Side-chain swaps in a nanobody against ribonuclease P protein

The target is the ribonuclease P protein component from Actinomycetota: MLAAPSRLRQSADFQQTVRQGVRAGRPHLVVHLLFRQVEEPARIGFTVGAQVGGSVTRHRVTRQLRALSQPLLRTLPAGTNVVVRALPNAATVGFQTLAAELPEALSSALRKAQR

The starting nanobody, numbered sequentially rather than by an antibody scheme: EVQLVESGGGLVQPGGSLRLSCAASGFTIKDFPSIGWVRRAPGKGEELVARIYVYLGFTSYADSVKGRFTISADISKNTAYLQMNSLRVEDTAVYYCAKSNRSPGPRSLPFDYWGQGTLVTVSS

Every structure and binding outcome here comes from computation, and nothing has been measured.

Q: The nanobody's Y53, in CDR2, rests on target P77. In CDR3, S103 touches target R74 and hydrogen-bonds to the backbone of L76 and A78, while P106 lies against target F35 and P77. What does Y53I+S103Y+P106V do?

A: Predicted affinity is far lower, and no reliable binding pose emerges. A bulky tyrosine may not fit where serine approaches the target backbone, though any of the three swaps could be responsible.

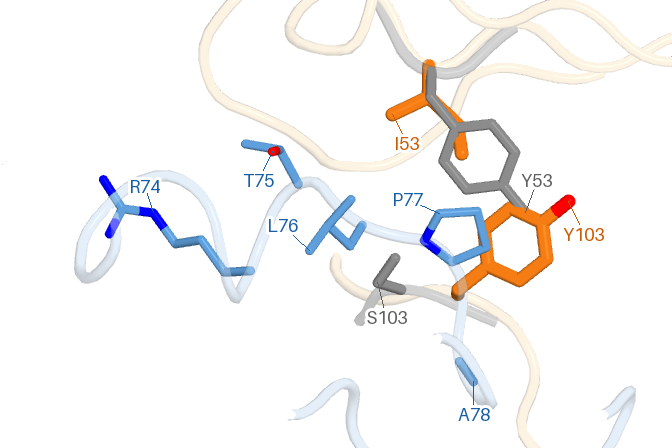
S103Y and Y53I laid onto the starting pose near target R74 to A78, with old side chains gray, new ones orange and target residues blue. The close-ups each come from a single predicted structure, whose polar contacts are dashed; the text goes by what most predictions agree on, which may be fewer bonds.

Q: The backbone of the nanobody's G105, in CDR3, hydrogen-bonds to target E39. What comes of G105S?

A: Predicted affinity is about the same, so the start remains the running best. Serine keeps the backbone bond and adds one from its side chain to E39. The new bond may only repay the cost of taking both groups out of water.

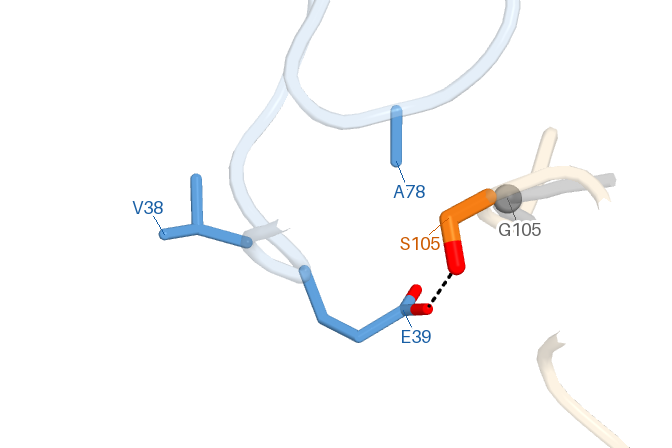
G105S beside target V38, E39 and A78.

Q: In CDR2, Y55 touches target L72 and T75, while L56 sits among target T75, L76, P103 and L110 and bonds through its backbone to S107. P33, in CDR1, has no steady contact. How does P33V+Y55V+L56F fare?

A: It has much lower predicted affinity and cannot be placed with confidence. A rigid phenyl ring might crowd the space leucine fills, but this round does not separate the swaps.

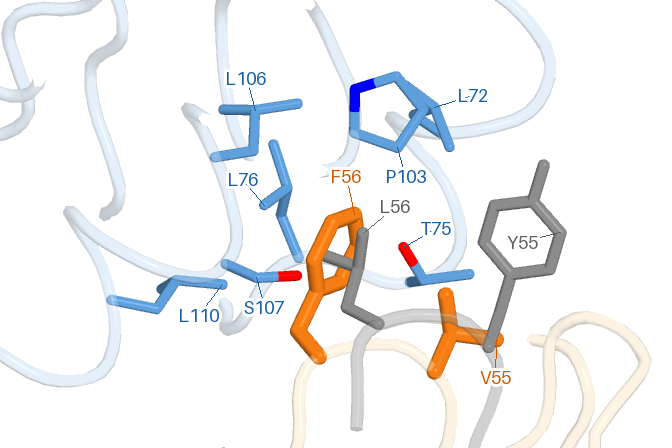
L56F and Y55V among target L72, T75, L76, P103 and L110.

Q: What about Y55D+G105P+P106I, which alters the tyrosine on target L72 and T75, the glycine bonded to E39 and the proline on F35 and P77?

A: Predicted affinity falls sharply, with no dependable pose. Aspartate brings charge to a largely nonpolar contact, and proline removes a backbone NH and restricts the loop. Either could plausibly hurt.

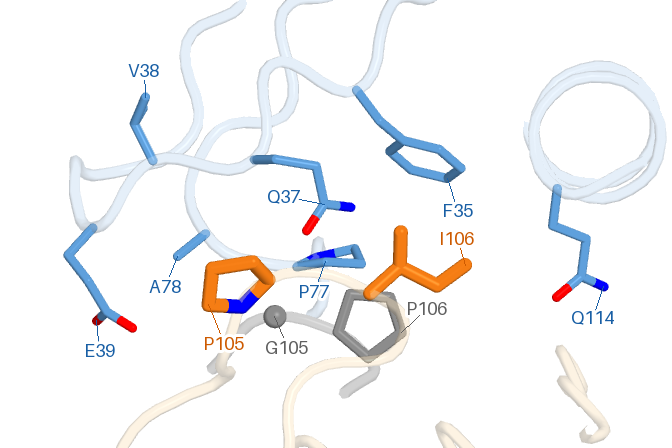
P106I and G105P near target F35, E39 and P77.

Q: The nanobody's L56 reaches target L76 and L110, its S103 bonds to the target backbone, and its P106 meets target F35 and P77. What follows from L56I+S103I+P106K?

A: Far lower predicted affinity follows, and the docking is uncertain. Isoleucine at 103 has no hydroxyl to offer, and lysine puts a charge beside nonpolar rings, so there are several possible causes.

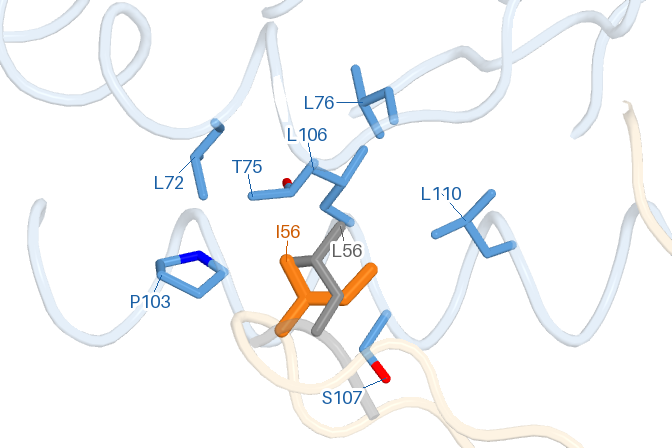
L56I amid target T75, L76, P103 and L110.

Q: Suppose only the tyrosine resting on target P77 changes. What does Y53S do?

A: Predicted affinity is much lower, and the nanobody has no convincing placement. Aromatic rings stack well on proline, and serine is probably too small to replace that contact.

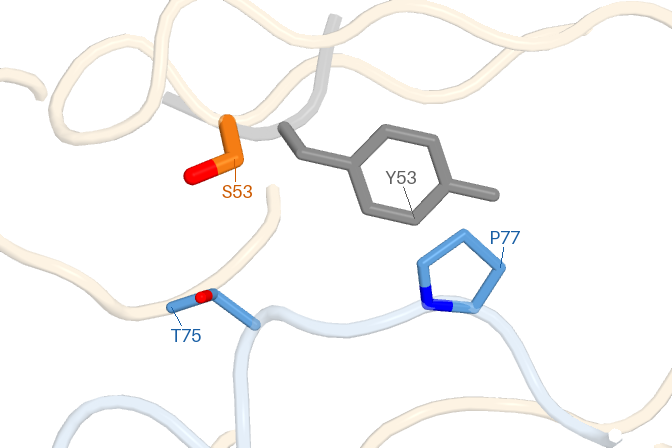
Y53S near target T75 and P77.

Q: And Y53F, which keeps the ring that meets target P77 and drops its hydroxyl?

A: Predicted affinity is lower, though the loss is smaller than with serine. The pose is again unreliable. The ring seems to do part of the job, and the starting contacts do not explain what the hydroxyl adds.

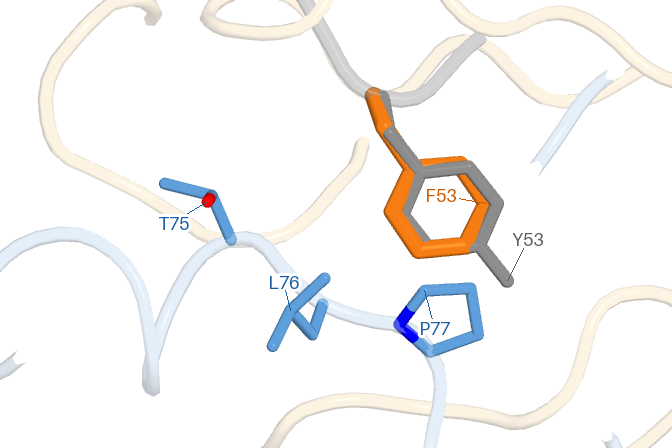
Y53F beside target T75, L76 and P77.

Q: Y53H offers target P77 a five-membered, polar ring in place of tyrosine. How does that compare?

A: Predicted affinity ends up far below that of the running best, with no trustworthy pose. Together, these single swaps suggest that position 53 needs a broad aromatic face, for which polarity is no substitute.

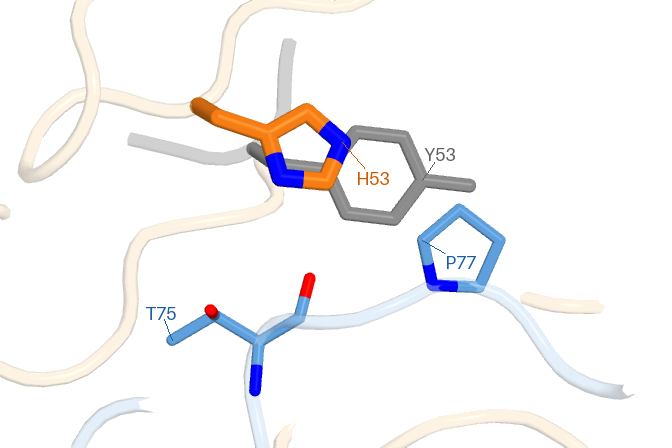
Y53H near target T75 and P77.

Q: The nanobody's P33 makes no lasting contact with the target. What happens with P33E?

A: The swap lowers predicted affinity and leaves the pose in doubt, even with target R74 nearby as a possible charge partner. Proline may help by holding CDR1 in shape.

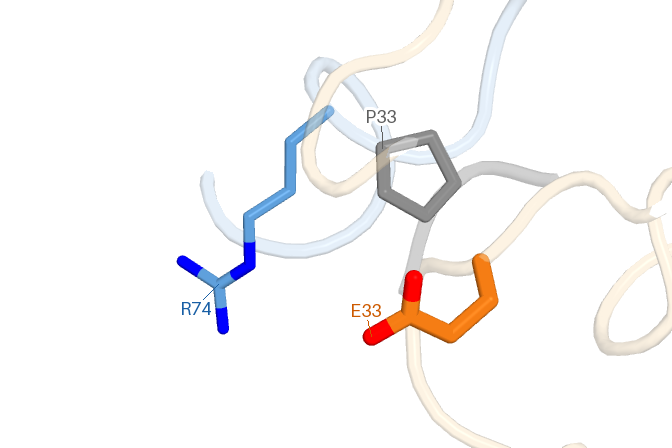
P33E with target R74.

Q: Return to the tyrosine on target L72 and T75, the glycine bonded to E39 and the proline on F35 and P77. What does Y55V+G105S+P106V give?

A: Predicted affinity is higher, and this becomes the running best. V55 touches only target T75, S105 bonds to target E39 through both backbone and side chain, and V106 lies on target P77. Elsewhere, the nanobody's D31 gains a backbone hydrogen bond to target R74, and its L56 loses contact with T75. Compact valines may let the loops settle differently. G105S alone made little difference, which points to the valines or to the combination.

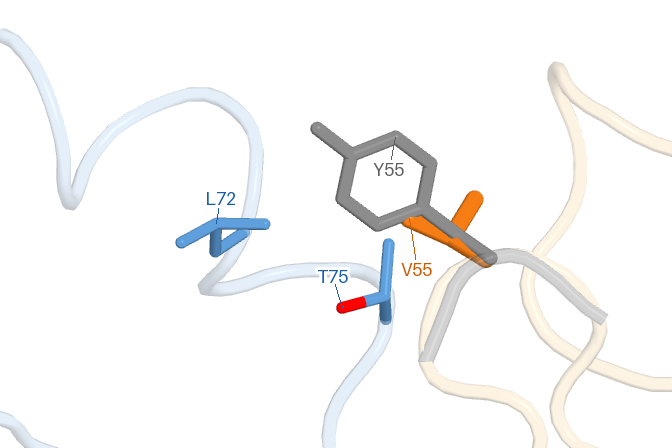
Y55V beside target L72 and T75.

Q: In this running best, Y53 contacts target L76 and P77. What is the effect of Y53W?

A: Predicted affinity is essentially unchanged, and the swap is not kept. Tryptophan rests on P77 alone. Like tyrosine, it combines a broad ring surface with a hydrogen-bond donor, which may be why it is tolerated.

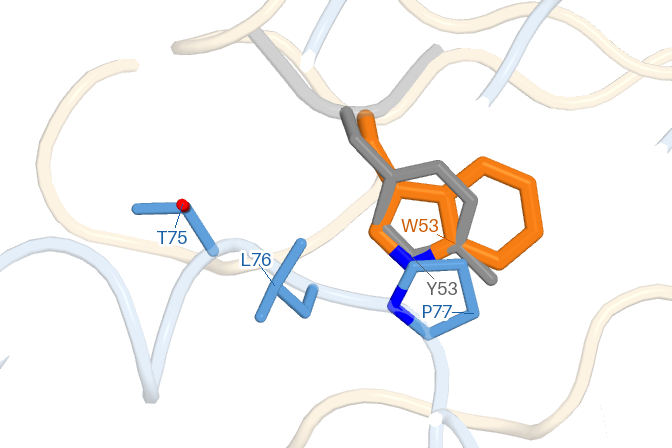
Y53W beside target T75, L76 and P77.

Q: Now take Y53W+V55A+L56F. Besides the ring on target P77, it alters the valine on T75 and the leucine on L76, P103 and L110. Where does it land?

A: Its predicted affinity is far lower, with no clear binding mode. Since Y53W alone was tolerated, suspicion falls on V55A, L56F or their combination with it. Both variants carrying L56F have fared badly, which hints at crowding without proving it.

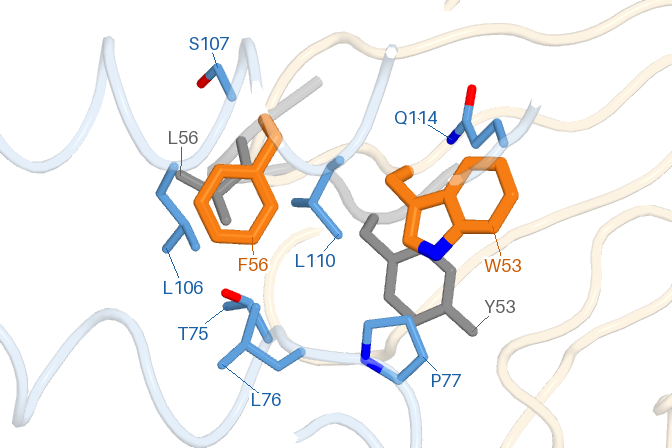
L56F and Y53W near target L76, P77, L106 and L110.

Q: F58, in CDR2, spans target F35, P77, L110 and Q114. The nanobody's S103 bonds to the backbone of target L76, and its V106 touches P77. What does F58W+S103G+V106M do?

A: Predicted affinity drops steeply, and no firm pose is found. Two enlarged side chains may compete for room around P77, while glycine gives up the serine hydroxyl.

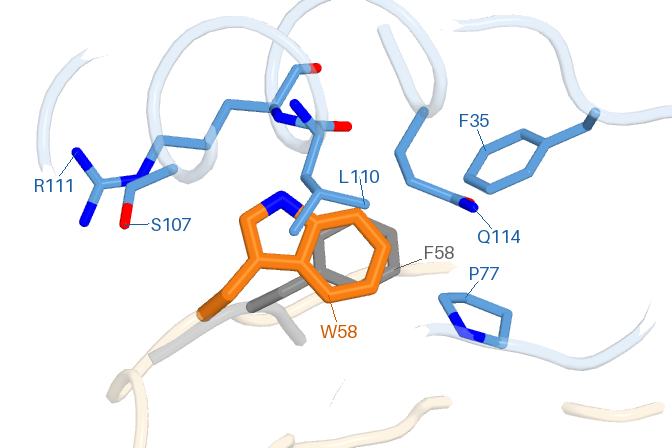
F58W among target F35, P77, L110 and Q114.

Q: Y53F+S103R+S105R replaces the tyrosine on target L76 and P77 and the serines bonded to L76 and E39. What should we expect?

A: The variant shows much lower predicted affinity and an unresolved placement. Arginine could in principle pair with E39, but two long chains may not fit where serines did. Y53F was also unfavorable alone in the starting design.

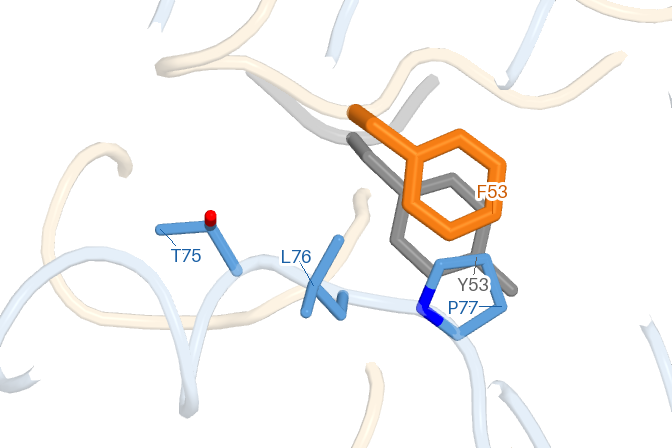
Y53F near target T75, L76 and P77.

Q: The nanobody's P33 now just grazes target R74 and T75. How does P33V turn out?

A: Predicted affinity is far lower, and the complex cannot be modelled reliably. Such faint contacts hardly explain the loss. With glutamate also unfavorable here, proline's constraint on the backbone is a likelier reason.

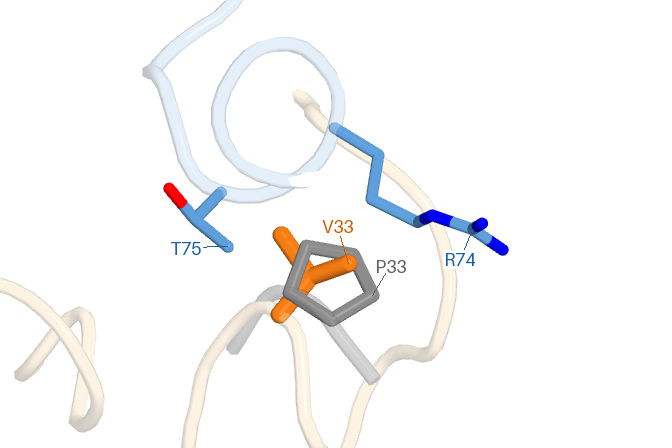
P33V beside target R74 and T75.

Q: In CDR2, I52 has no steady contact and Y53 lies on target L76 and P77. In CDR3, R107 brushes target Q37. What comes of I52L+Y53W+R107G?

A: Predicted affinity rises, and all three swaps join the running best. W53 sits on target P77, while neither L52 nor G107 holds a contact. Y53W alone was neutral, so the other swaps seem to be involved, perhaps through loop shape. The contacts do not account for the gain.

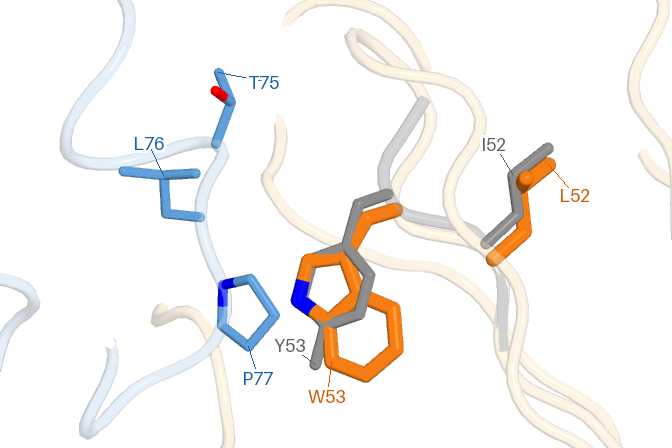
Y53W and I52L near target T75, L76 and P77.

Q: The nanobody's P110, further along CDR3, has no regular contact with the target. What does P110Y do?

A: It gives higher predicted affinity and is carried forward. The tyrosine makes no steady contact either, but the nanobody's R102 gains a salt bridge to target E39 as its S108 loses a hydrogen bond to that residue. The effect is probably indirect, with the loop rearranging to pair opposite charges.

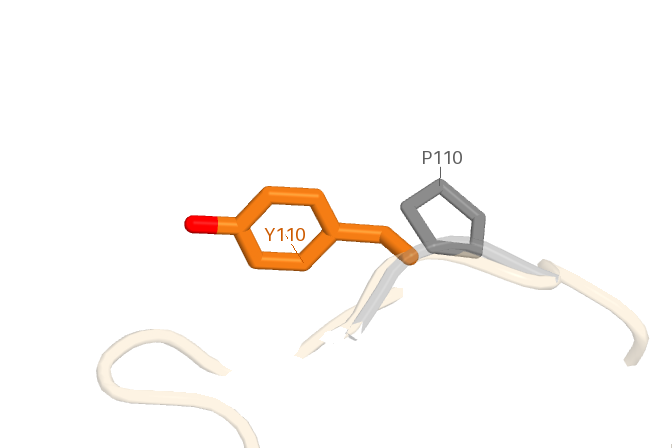
P110Y, with no target residue close enough to draw.

Q: In CDR3, P104 bonds backbone to backbone with target A78, S105 touches A78 and bonds to E39, and S108 only skims E39. How does P104L+S105N+S108D fare?

A: Predicted affinity is much lower, so the running best stands. L104 keeps the backbone bond, N105 still touches A78, and the nanobody's L56 regains target T75. However, position 105 loses its bonds to E39, the R102 salt bridge disappears, and D108 has no steady contact. Losing the hold on E39 is the likely cause, perhaps because the added aspartate repels it.

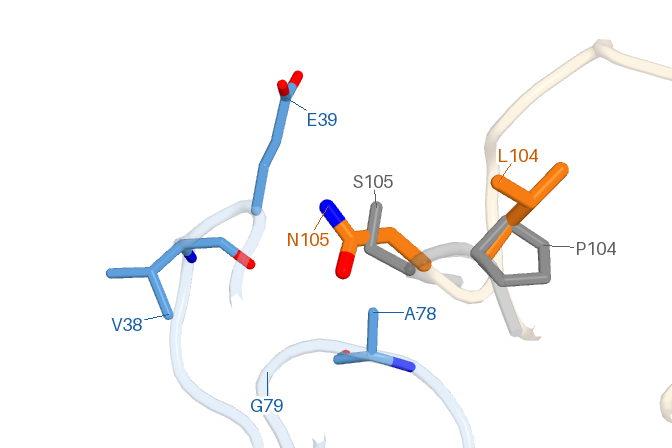
S105N and P104L near target V38, E39, A78 and G79.

The best design overall carries I52L+Y53W+Y55V+G105S+P106V+R107G+P110Y, with far higher predicted affinity than the start and a confidently modelled interface: EVQLVESGGGLVQPGGSLRLSCAASGFTIKDFPSIGWVRRAPGKGEELVARLWVVLGFTSYADSVKGRFTISADISKNTAYLQMNSLRVEDTAVYYCAKSNRSPSVGSLYFDYWGQGTLVTVSS

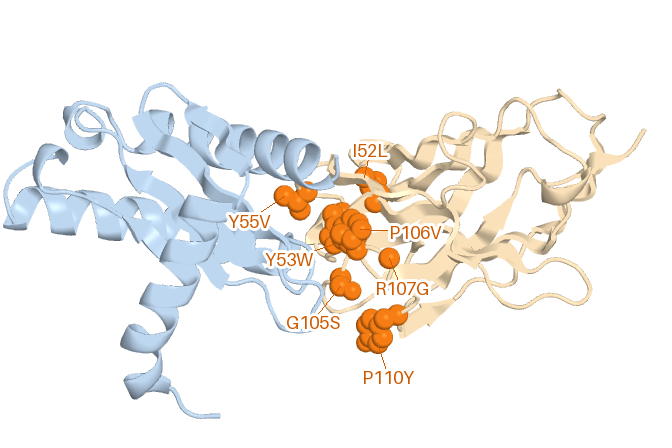
The whole final complex, with the target pale blue, the nanobody pale orange and side chains that differ from the start as orange spheres.

Against this target, the predictions favor a closely fitted nonpolar patch around target P77 and the neighboring helices. On the nanobody, that means tyrosine or tryptophan at 53, with compact valines working in combination at 55 and 106. Leucine at 56 reaches target L76, P103, L106 and L110, and phenylalanine at 58 covers target F35, P77, L110 and Q114.

They also favor a polar grip from CDR3: serine at 103 and the backbone at 104 bond to the target backbone at L76 and A78, while the nanobody's R102 and S105 hold target E39. Nanobody residues with little or no contact matter too, with proline preferred at 33 and tyrosine over proline at 110.

The clearest things to avoid are replacing P33 and shrinking the side chain at 53. On the weaker evidence of combined swaps, the predictions also disfavor extra bulk at nanobody positions 56, 58 and 103, charge in the nonpolar patch, and changes that let go of target E39.